The target is an N-acetyltransferase domain-containing protein from Chloroflexota.

Target sequence: MKIELNLINESHVGEKYVDWLNDYDVVRYTEQRFTHHKESEIKSYVKHILSSESEFLYGIFHEGIHIGNIKIGPINTQHQVADIGYIIGEKTYWGKGVMTEAIRIASGYCKEIYKLKKITAGVYENNKASIKELQNNGFKQEGILRSQVDFEGDRINVLLFGKLL

Starting nanobody, numbered sequentially along its chain: QVQLQESGGGLVQAGGSLRLSCAVSGSDLGRFSMDWYRQAPGKQRELVASLNVKGMKIYADSVKGRFTITRDNAKNTVYLQMNSLKPEDTAVYYCHAVRLDSSERGYLIEYWGQGTQVTVSS

Here is the predicted structure of the unmutated complex.
């Protein structure tokens, strides 16, 4: 499946994007699950990222359709390292290798455009799909934050992954 | 049609300064991440400094605090200010422009200048 990553702006914040962040299935394994998200707040967040020199919010697109996001940064320019975070908001695109491919493309941008030496990601231990997507992209587990989050009434670990570029 | 032309190289005493310029023609400078690379005799080409479209700068450890990358959008030119020069900075310096081709997944479009010699005498 051919996807494209393009930096987004406030014009990409429409009803679908708002619906993603308010859909528990979409945000279940993220900190976004605790908040009802208003369009104005999401636009303000996107505007903030656009003004940042060290944060890059990409939309994931298939045939011009905005289906998810992947964020790079904040970038630590002293150590040339950044965290990544991602979602696929359109559920019909789940289980089709879209996120694995998006992470691959974003990793290339991190290496070739942003001159990073390493990228990292934190993942809830029960988010099996995300763990596999990272492993398919050559990320390796580097640590465990024990009992880090309350997930639906249980304490769970957060796994720390890294990829050398 | 995109072309990069470096200038400002030359011979300088250790401890001295030079400013390299890279004039971009055939496209707007603002579309590119702009880099300076250098290649010393017998060594591989190495990144010296990078400036992306949002103004984020990266420097090689060997030049941090001594070199500064900047751009002048009105002149369509990127600069490398090189202070406190050392003999180890002797190299051919290359301007490099890179952007994403939005029509190609993971594809980079890149251009290189022809290089300008910097020689630092002890």
């Amino acid at each position: 499946m051919k996807i494209e990553l393009n930096l987004i702006n406030e014009s990409h914040v429409g009803e679908k994007y708002v619906d993603w962040l308010n859909d528990y299935d979409v945000v279940r394994y993220t900190e976004q699950r605790f908040t009802h998200h208003k369009e104005s707040e999401i636009k303000s967040y996107v505007k903030h990222i656009l003004s940042s020199e060290s944060e890059f919010l990409y939309g994931i697109f298939h045939e011009g359709i905005h289906i998810g996001n992947i964020k790079i940064g904040p970038i630590n320019t002293q150590h040339q390292v950044a965290d990544i975070g991602y979602i696929i908001g359109e559920k019909t695109y789940w289980g089709k290798g879209v996120m694995t491919e998006a992470i691959r493309i974003a990793s290339g941008y991190c290496k070739e455009i942003y001159k990073l030496k390493k990228i990292t990601a934190g993942v809830y231990e029960n988010n099996k799909a995300s763990i596999k997507e990272l492993q398919n992209n050559g990320f390796k587990q580097e640590g465990i934050l024990r009992s880090q989050v309350d997930f639906e009434g249980d304490r769970i670990n957060v796994l720390l992954f890294g990829k050398l570029l | 049609q995109v072309q990069l032309q470096e200038s400002g190289g030359g011979l300088v005493q250790a401890g001295g300064s030079l400013r390299l310029s890279c004039a971009v023609s055939g496209s707007d400078l603002g579309r590119f991440s702009m880099d300076w690379y250098r290649q010393a005799p017998g060594k591989q080409r190495e990144l010296v400094a990078s400036l992306n479209v949002k103004g984020m700068k990266i420097y090689a450890d060997s030049v941090k605090g001594r070199f500064t990358i900047t751009r002048d959008n009105a002149k369509n030119t990127v600069y490398l200010q090189m202070n406190s020069l050392k003999p180890e900075d002797t190299a051919v310096y290359y301007c490099h422009a890179v952007r994403l081709d939005s029509s190609e997944r993971g594809y980079l479009i890149e251009y290189w200048g022809q290089g300008t010699q910097v020689t630092v005498s002890s």

All structures and binding effects here come from computation rather than measurement.

## Mutant 1

What happens if the nanobody's methionine 56 goes to glycine and arginine 105 to proline?

Result: Computed binding goes down. Met56, in CDR2, rested against the target's Ile75, Thr77 and Tyr114, while Arg105, in CDR3, only grazed the target. The mutant cannot be placed reliably. Losing methionine's packing is a plausible cause, but neither mutation is tested alone here.

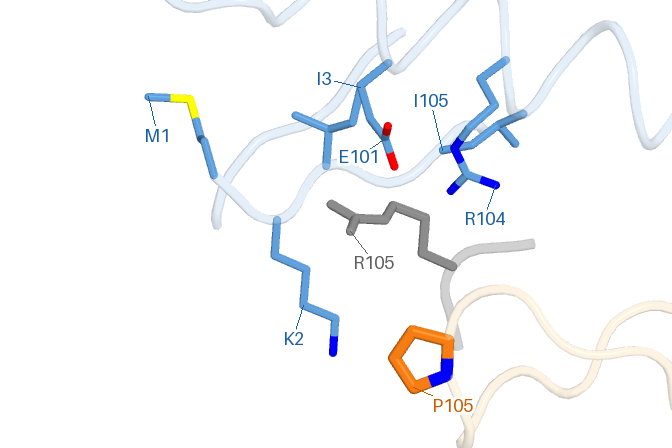
Arginine 105 to proline, overlaid on the earlier pose near target Lys2, Ile3 and Arg104, with the old side chain gray, the new orange and the target blue. Dashes in these pictures mark polar contacts in a single prediction; the description keeps to bonds found in a majority of the models.

## Mutant 2

How do serine 33 to threonine and asparagine 52 to leucine fare?

Result: The pair is predicted to boost binding greatly and becomes the running best. Both original residues made only glancing contact. Now Thr33, in CDR1, hydrogen-bonds to the backbone of target Ile113, and Leu52, in CDR2, lies against target Tyr114, whose ring suits a hydrophobic partner. The nanobody's Lys54, Met56 and Arg105 also gain contacts. Either mutation, or both, could be responsible.

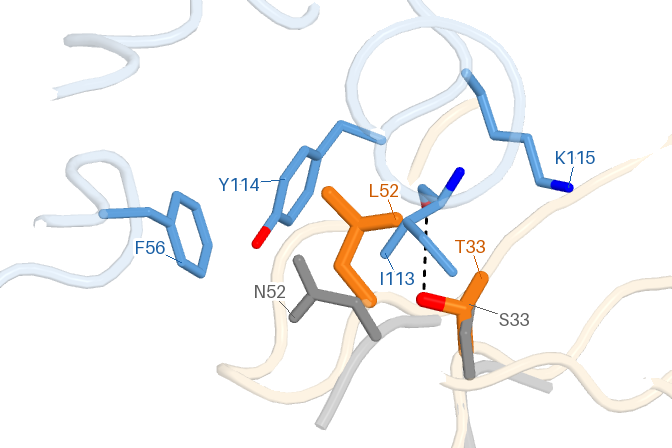
Serine 33 to threonine and asparagine 52 to leucine, with target Ile113 and Tyr114.

## Mutant 3

What about lysine 54 to serine with arginine 105 to glycine?

Result: The modelled interface deteriorates sharply. Lys54, in CDR2, hydrogen-bonded to the backbone of target Ile49, Ser52 and Glu55, whereas serine holds no lasting contact. Gly105 gives up arginine's packing and its salt bridge to target Glu101, and the nanobody's Met56 loses contacts too. The blame cannot be divided.

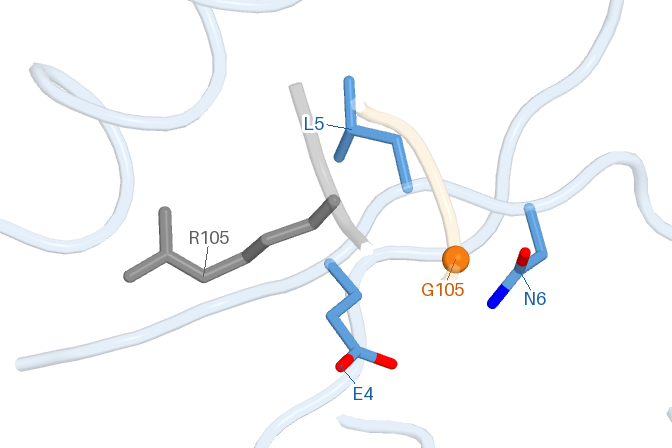
Arginine 105 to glycine near target Glu4, Leu5 and Asn6, with the old binder overlaid on the new pose.

## Mutant 4

What does aspartate 35 to glutamate do in CDR1?

Result: It ranks far worse. Glutamate keeps the salt bridge to target Lys115 and adds packing there, but the nanobody's Arg105 loses its contacts with target Lys2 and Glu101. Perhaps fitting one extra carbon shifts the whole binder.

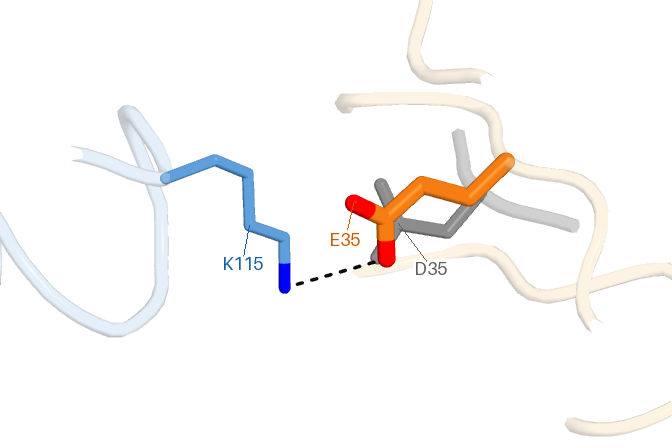
Aspartate 35 to glutamate beside target Lys115.

## Mutant 5

How does the design respond to threonine 33 to tryptophan plus serine 103 to isoleucine?

Result: Computed binding falls steeply, and the pose becomes uncertain. Thr33 was hydrogen-bonded to the backbone of target Ile113, while Ser103, in CDR3, just brushed target Glu4. Tryptophan may be too bulky so close to the target's backbone, though the isoleucine could also contribute.

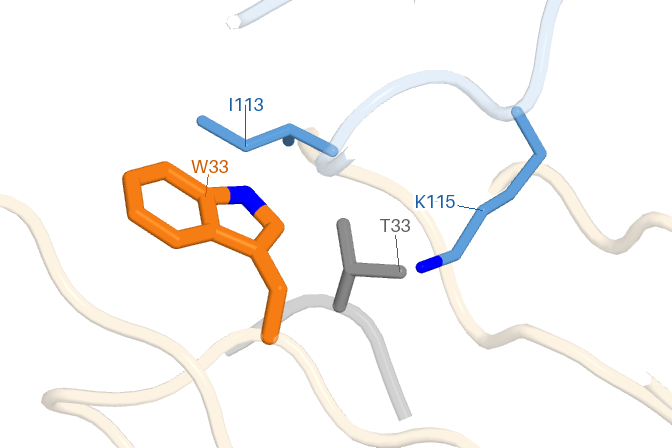
Threonine 33 to tryptophan, with target Ile113 and Lys115.

## Mutant 6

Does tyrosine 59 to histidine make a difference?

Result: The mutation is predicted to be neutral and is not kept. This CDR2 tyrosine only skimmed target Gln80, and histidine makes no stable contact. The nanobody's Arg105 also leaves target Lys2, at no evident cost.

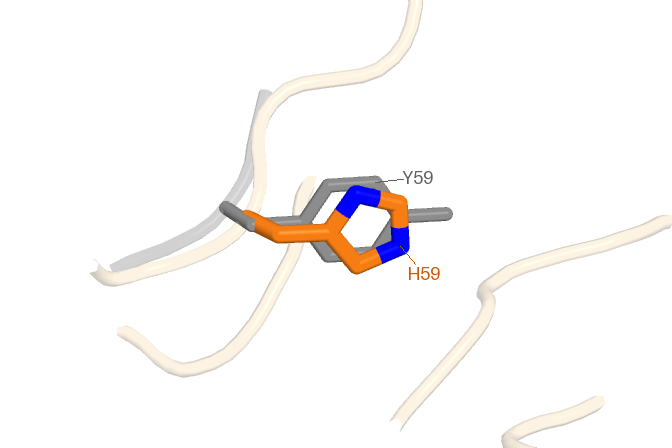
Tyrosine 59 to histidine, with no target residue near enough to draw.

## Mutant 7

What follows from leucine 52 to tyrosine?

Result: This is predicted to diminish binding. Tyrosine retains leucine's contact with target Tyr114, hydrogen-bonds to that residue's backbone and reaches target Ile75. However, the nanobody's Met56 loses Ile75, and its Arg105 loses target Ile3 and Glu101. The larger ring seems to win local contacts at the expense of others.

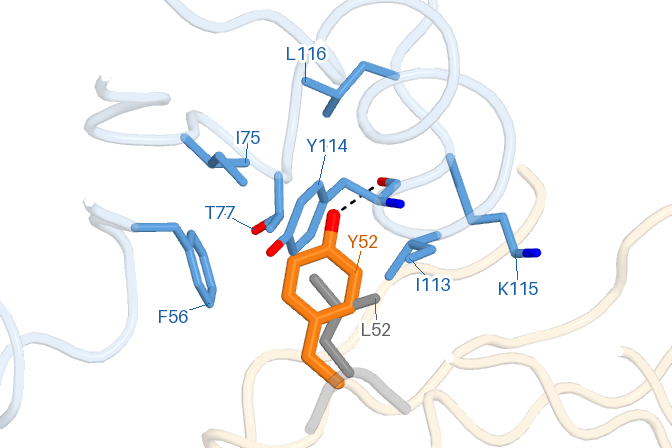
Leucine 52 to tyrosine among target Phe56, Ile75 and Tyr114.

## Mutant 8

Where do lysine 54 to arginine and glycine 55 to lysine lead?

Result: Computed binding is essentially unchanged, so the running best stands. Arg54 reproduces lysine's hydrogen bonds to the target backbone and adds packing on target Leu50. Lys55 merely brushes target Glu53, where glycine had no regular partner. Another long, positive side chain apparently serves at position 54.

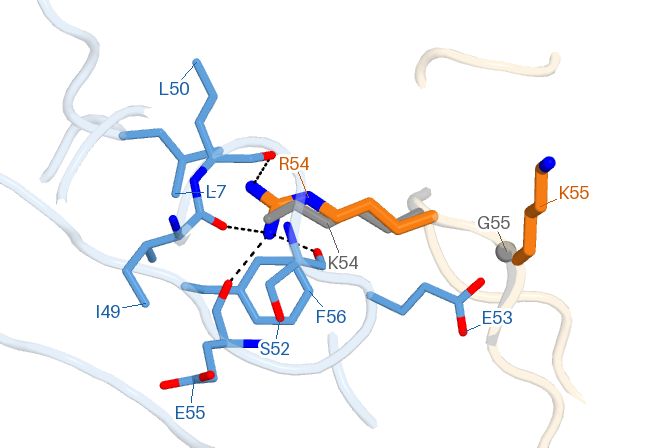
Lysine 54 to arginine and glycine 55 to lysine, with target Ile49, Leu50, Ser52, Glu53 and Glu55.

## Mutant 9

And lysine 54 to leucine?

Result: It is predicted to be strongly deleterious, with no dependable pose. Leucine's side chain cannot donate hydrogen bonds to the backbone of target Ile49, Ser52 and Glu55. Together with the serine and arginine mutants, this suggests that the site needs both reach and a positive, hydrogen-donating tip.

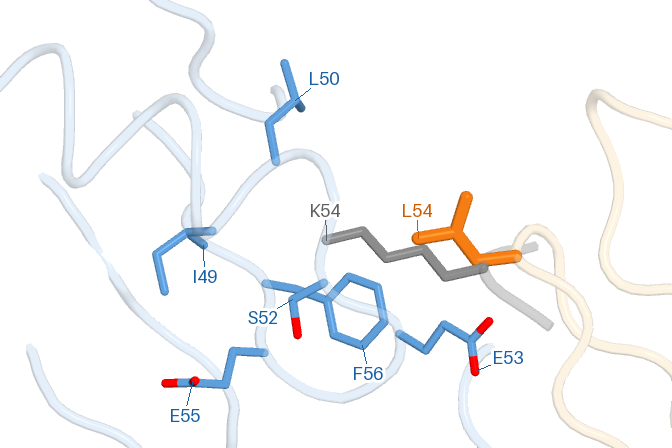
Lysine 54 to leucine near target Ile49, Ser52, Glu55 and Phe56.

## Mutant 10

How does tyrosine 59 to asparagine compare?

Result: It ranks about level with the running best, which stays. Like histidine, asparagine drops the faint contact with target Gln80, so this position appears to contribute little.

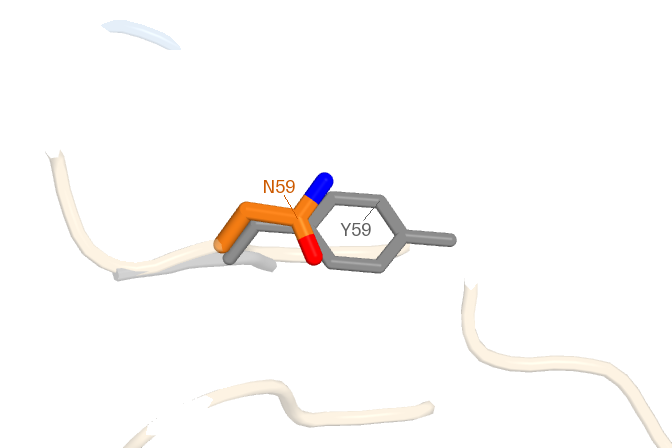
Tyrosine 59 to asparagine, with no target residue within drawing range.

## Mutant 11

What is the effect of serine 50 to aspartate?

Result: The modelled interface deteriorates badly, leaving the binder's placement in doubt. Ser50, in CDR2, sat against target Lys115. An acid might seem a natural partner, but the nanobody's Asp35 already pairs with that lysine, and a second negative charge may crowd or repel the first.

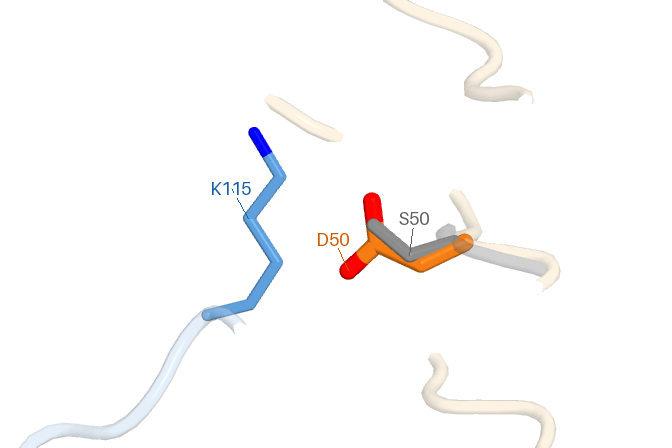
Serine 50 to aspartate next to target Lys115.

## Mutant 12

What does arginine 105 to proline do by itself?

Result: Computed binding goes up, giving a new running best. Arginine had broad packing and a salt bridge to target Glu101, but sat near the like charge of target Arg104. Proline touches just target Lys2 and Glu4. It removes the repulsion and may stiffen CDR3 in a useful shape. This casts suspicion on Gly56 in mutant 1, although the background differed.

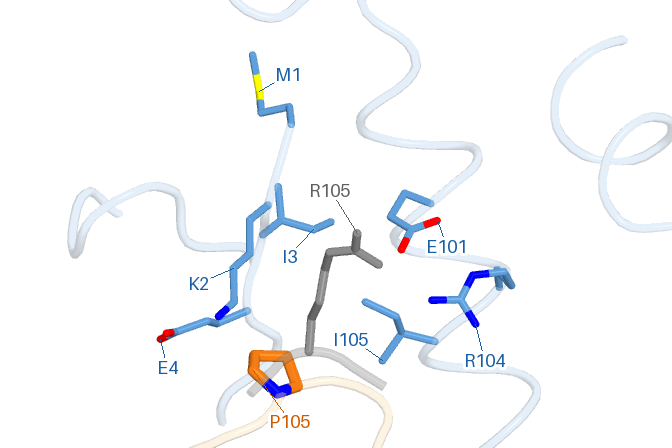
Arginine 105 to proline, with target Lys2, Glu4, Glu101 and Arg104.

## Mutant 13

What about leucine 100 to proline, also in CDR3?

Result: The mutation is predicted to be beneficial and is carried forward. Proline lies against the same target helix residues as leucine, Tyr109 and Ile113. The nanobody's Thr33 and Val53 gain packing on target Ile113 and Phe56 respectively, while its Met56 loses target Ile75 and its Lys64 loses a hydrogen bond to target Gln78. These trades do not clearly explain the gain, though a more rigid loop might.

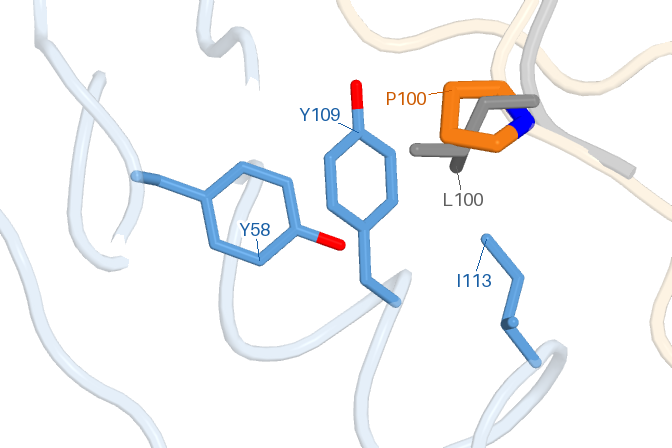
Leucine 100 to proline beside target Tyr109 and Ile113.

## Mutant 14

How do leucine 52 to aspartate and valine 53 to methionine perform together?

Result: They rank much worse, and no convincing pose emerges. Leu52 and Val53 lay against target Tyr114 and Phe56 respectively. Burying a charge in this aromatic patch is probably costly, but the longer methionine may also fit poorly.

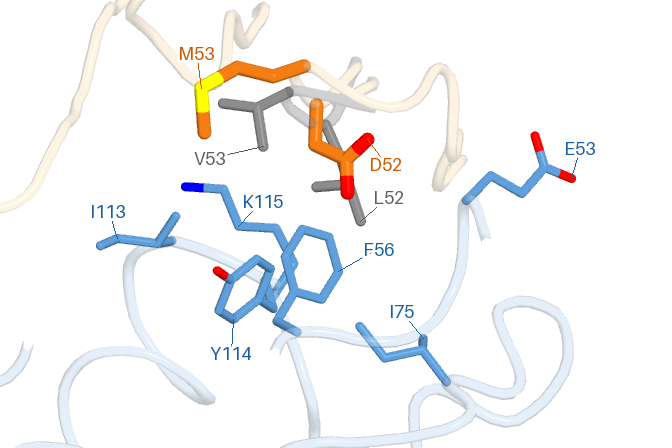
Leucine 52 to aspartate and valine 53 to methionine, overlaid on the earlier pose near target Phe56 and Tyr114.

## Mutant 15

What comes of pairing lysine 54 to leucine with valine 98 to proline?

Result: Computed binding drops heavily, again without a trustworthy pose. Lys54's hydrogen bonds are removed, along with the CDR3 valine that touched target Ile113. Since Leu54 alone was very damaging earlier, little can be concluded about Pro98.

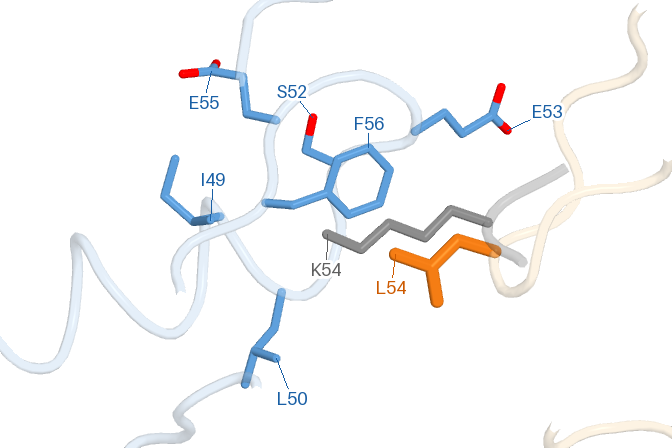
Lysine 54 to leucine, with target Ile49, Ser52 and Glu55.

## Mutant 16

What happens with methionine 56 to leucine and tyrosine 107 to serine?

Result: The modelled interface improves, and both mutations join the running best. Leu56 keeps methionine's contacts with target Glu53, Ser54 and Thr77 and recovers Ile75, although the nanobody's Val53 leaves target Phe56. In CDR3, Ser107 grazes target Tyr109, where tyrosine had no persistent contact. Leucine's branched shape may fit better, but its share is not isolated.

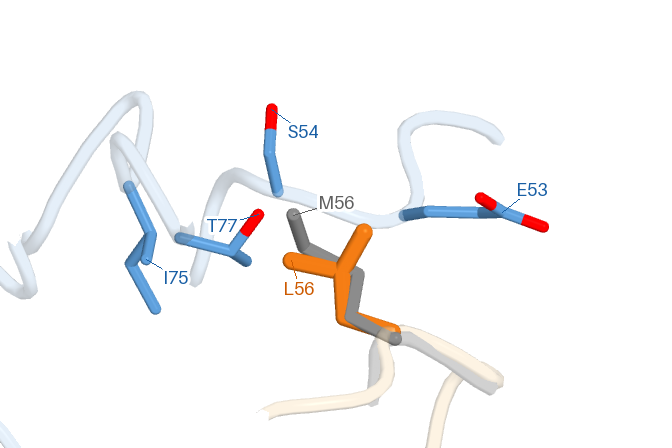
Methionine 56 to leucine among target Glu53, Ser54, Ile75 and Thr77.

## Mutant 17

How does proline 105 to leucine fare?

Result: It is predicted to diminish binding severely. Leucine keeps contact with target Lys2 and Ile3 but loses Glu4, while the nanobody's Tyr37 gains a hydrogen bond to target Lys115. Such modest changes hardly explain the drop. As leucine is also uncharged, proline's advantage probably involves loop shape, beyond charge removal.

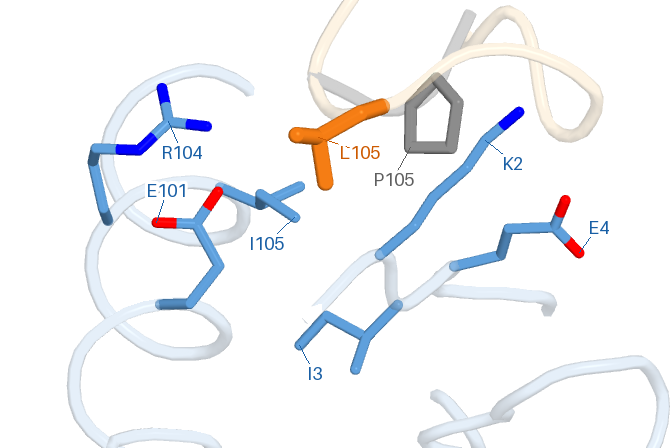
Proline 105 to leucine near target Lys2, Ile3 and Glu4.

## Mutant 18

What does leucine 56 to glutamate bring?

Result: The mutant ranks far worse. Glutamate loses leucine's packing on target Ser54 and Ile75 and puts a negative charge beside target Glu53, which likely repels it. The nanobody's Val53 regains target Phe56, but its Ser50 loses target Lys115.

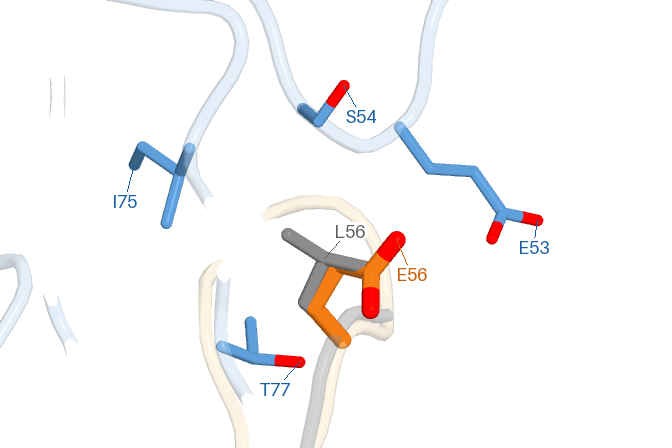
Leucine 56 to glutamate, with target Glu53, Ser54, Ile75 and Thr77.

## What the target wants

The best design overall is mutant 16, carrying Thr33, Leu52, Leu56, Pro100, Pro105 and Ser107. Its predicted binding is far better than the starting nanobody's, and its interface is modelled with confidence.

Final sequence: QVQLQESGGGLVQAGGSLRLSCAVSGSDLGRFTMDWYRQAPGKQRELVASLLVKGLKIYADSVKGRFTITRDNAKNTVYLQMNSLKPEDTAVYYCHAVRPDSSEPGSLIEYWGQGTQVTVSS

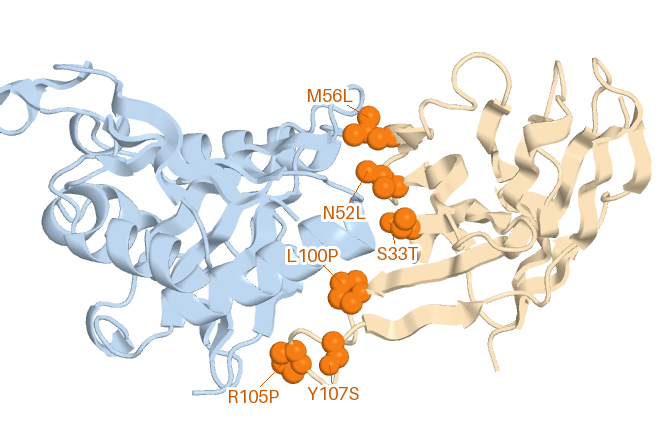
The final complex, with the target pale blue, the binder pale orange and side chains that differ from the start as orange spheres.

The predictions favor lysine or arginine at nanobody position 54, hydrogen-bonding to the backbone of target Ile49, Ser52 and Glu55. Around target Lys115, they favor one short acid, Asp35, supported by the nanobody's Leu47, Ser50 and Ile58.

Medium-sized hydrophobic side chains suit nanobody positions 52 and 56, facing target Tyr114 and Ile75. The target helix bearing Tyr109 and Ile113 is met by the nanobody's small, hydrogen-bonding Thr33 and its nonpolar Val98, Pro100 and Leu108. Proline is also preferred at nanobody position 105, against the target's N-terminal residues, while position 59 appears tolerant.

On the nanobody, the predictions argue against acids at 50 and 56, glutamate at 35, tyrosine at 52 and leucine at 54 or 105. Tryptophan at 33, aspartate at 52, serine at 54 and glycine at 56 also look unfavorable, though each was tested only alongside another mutation.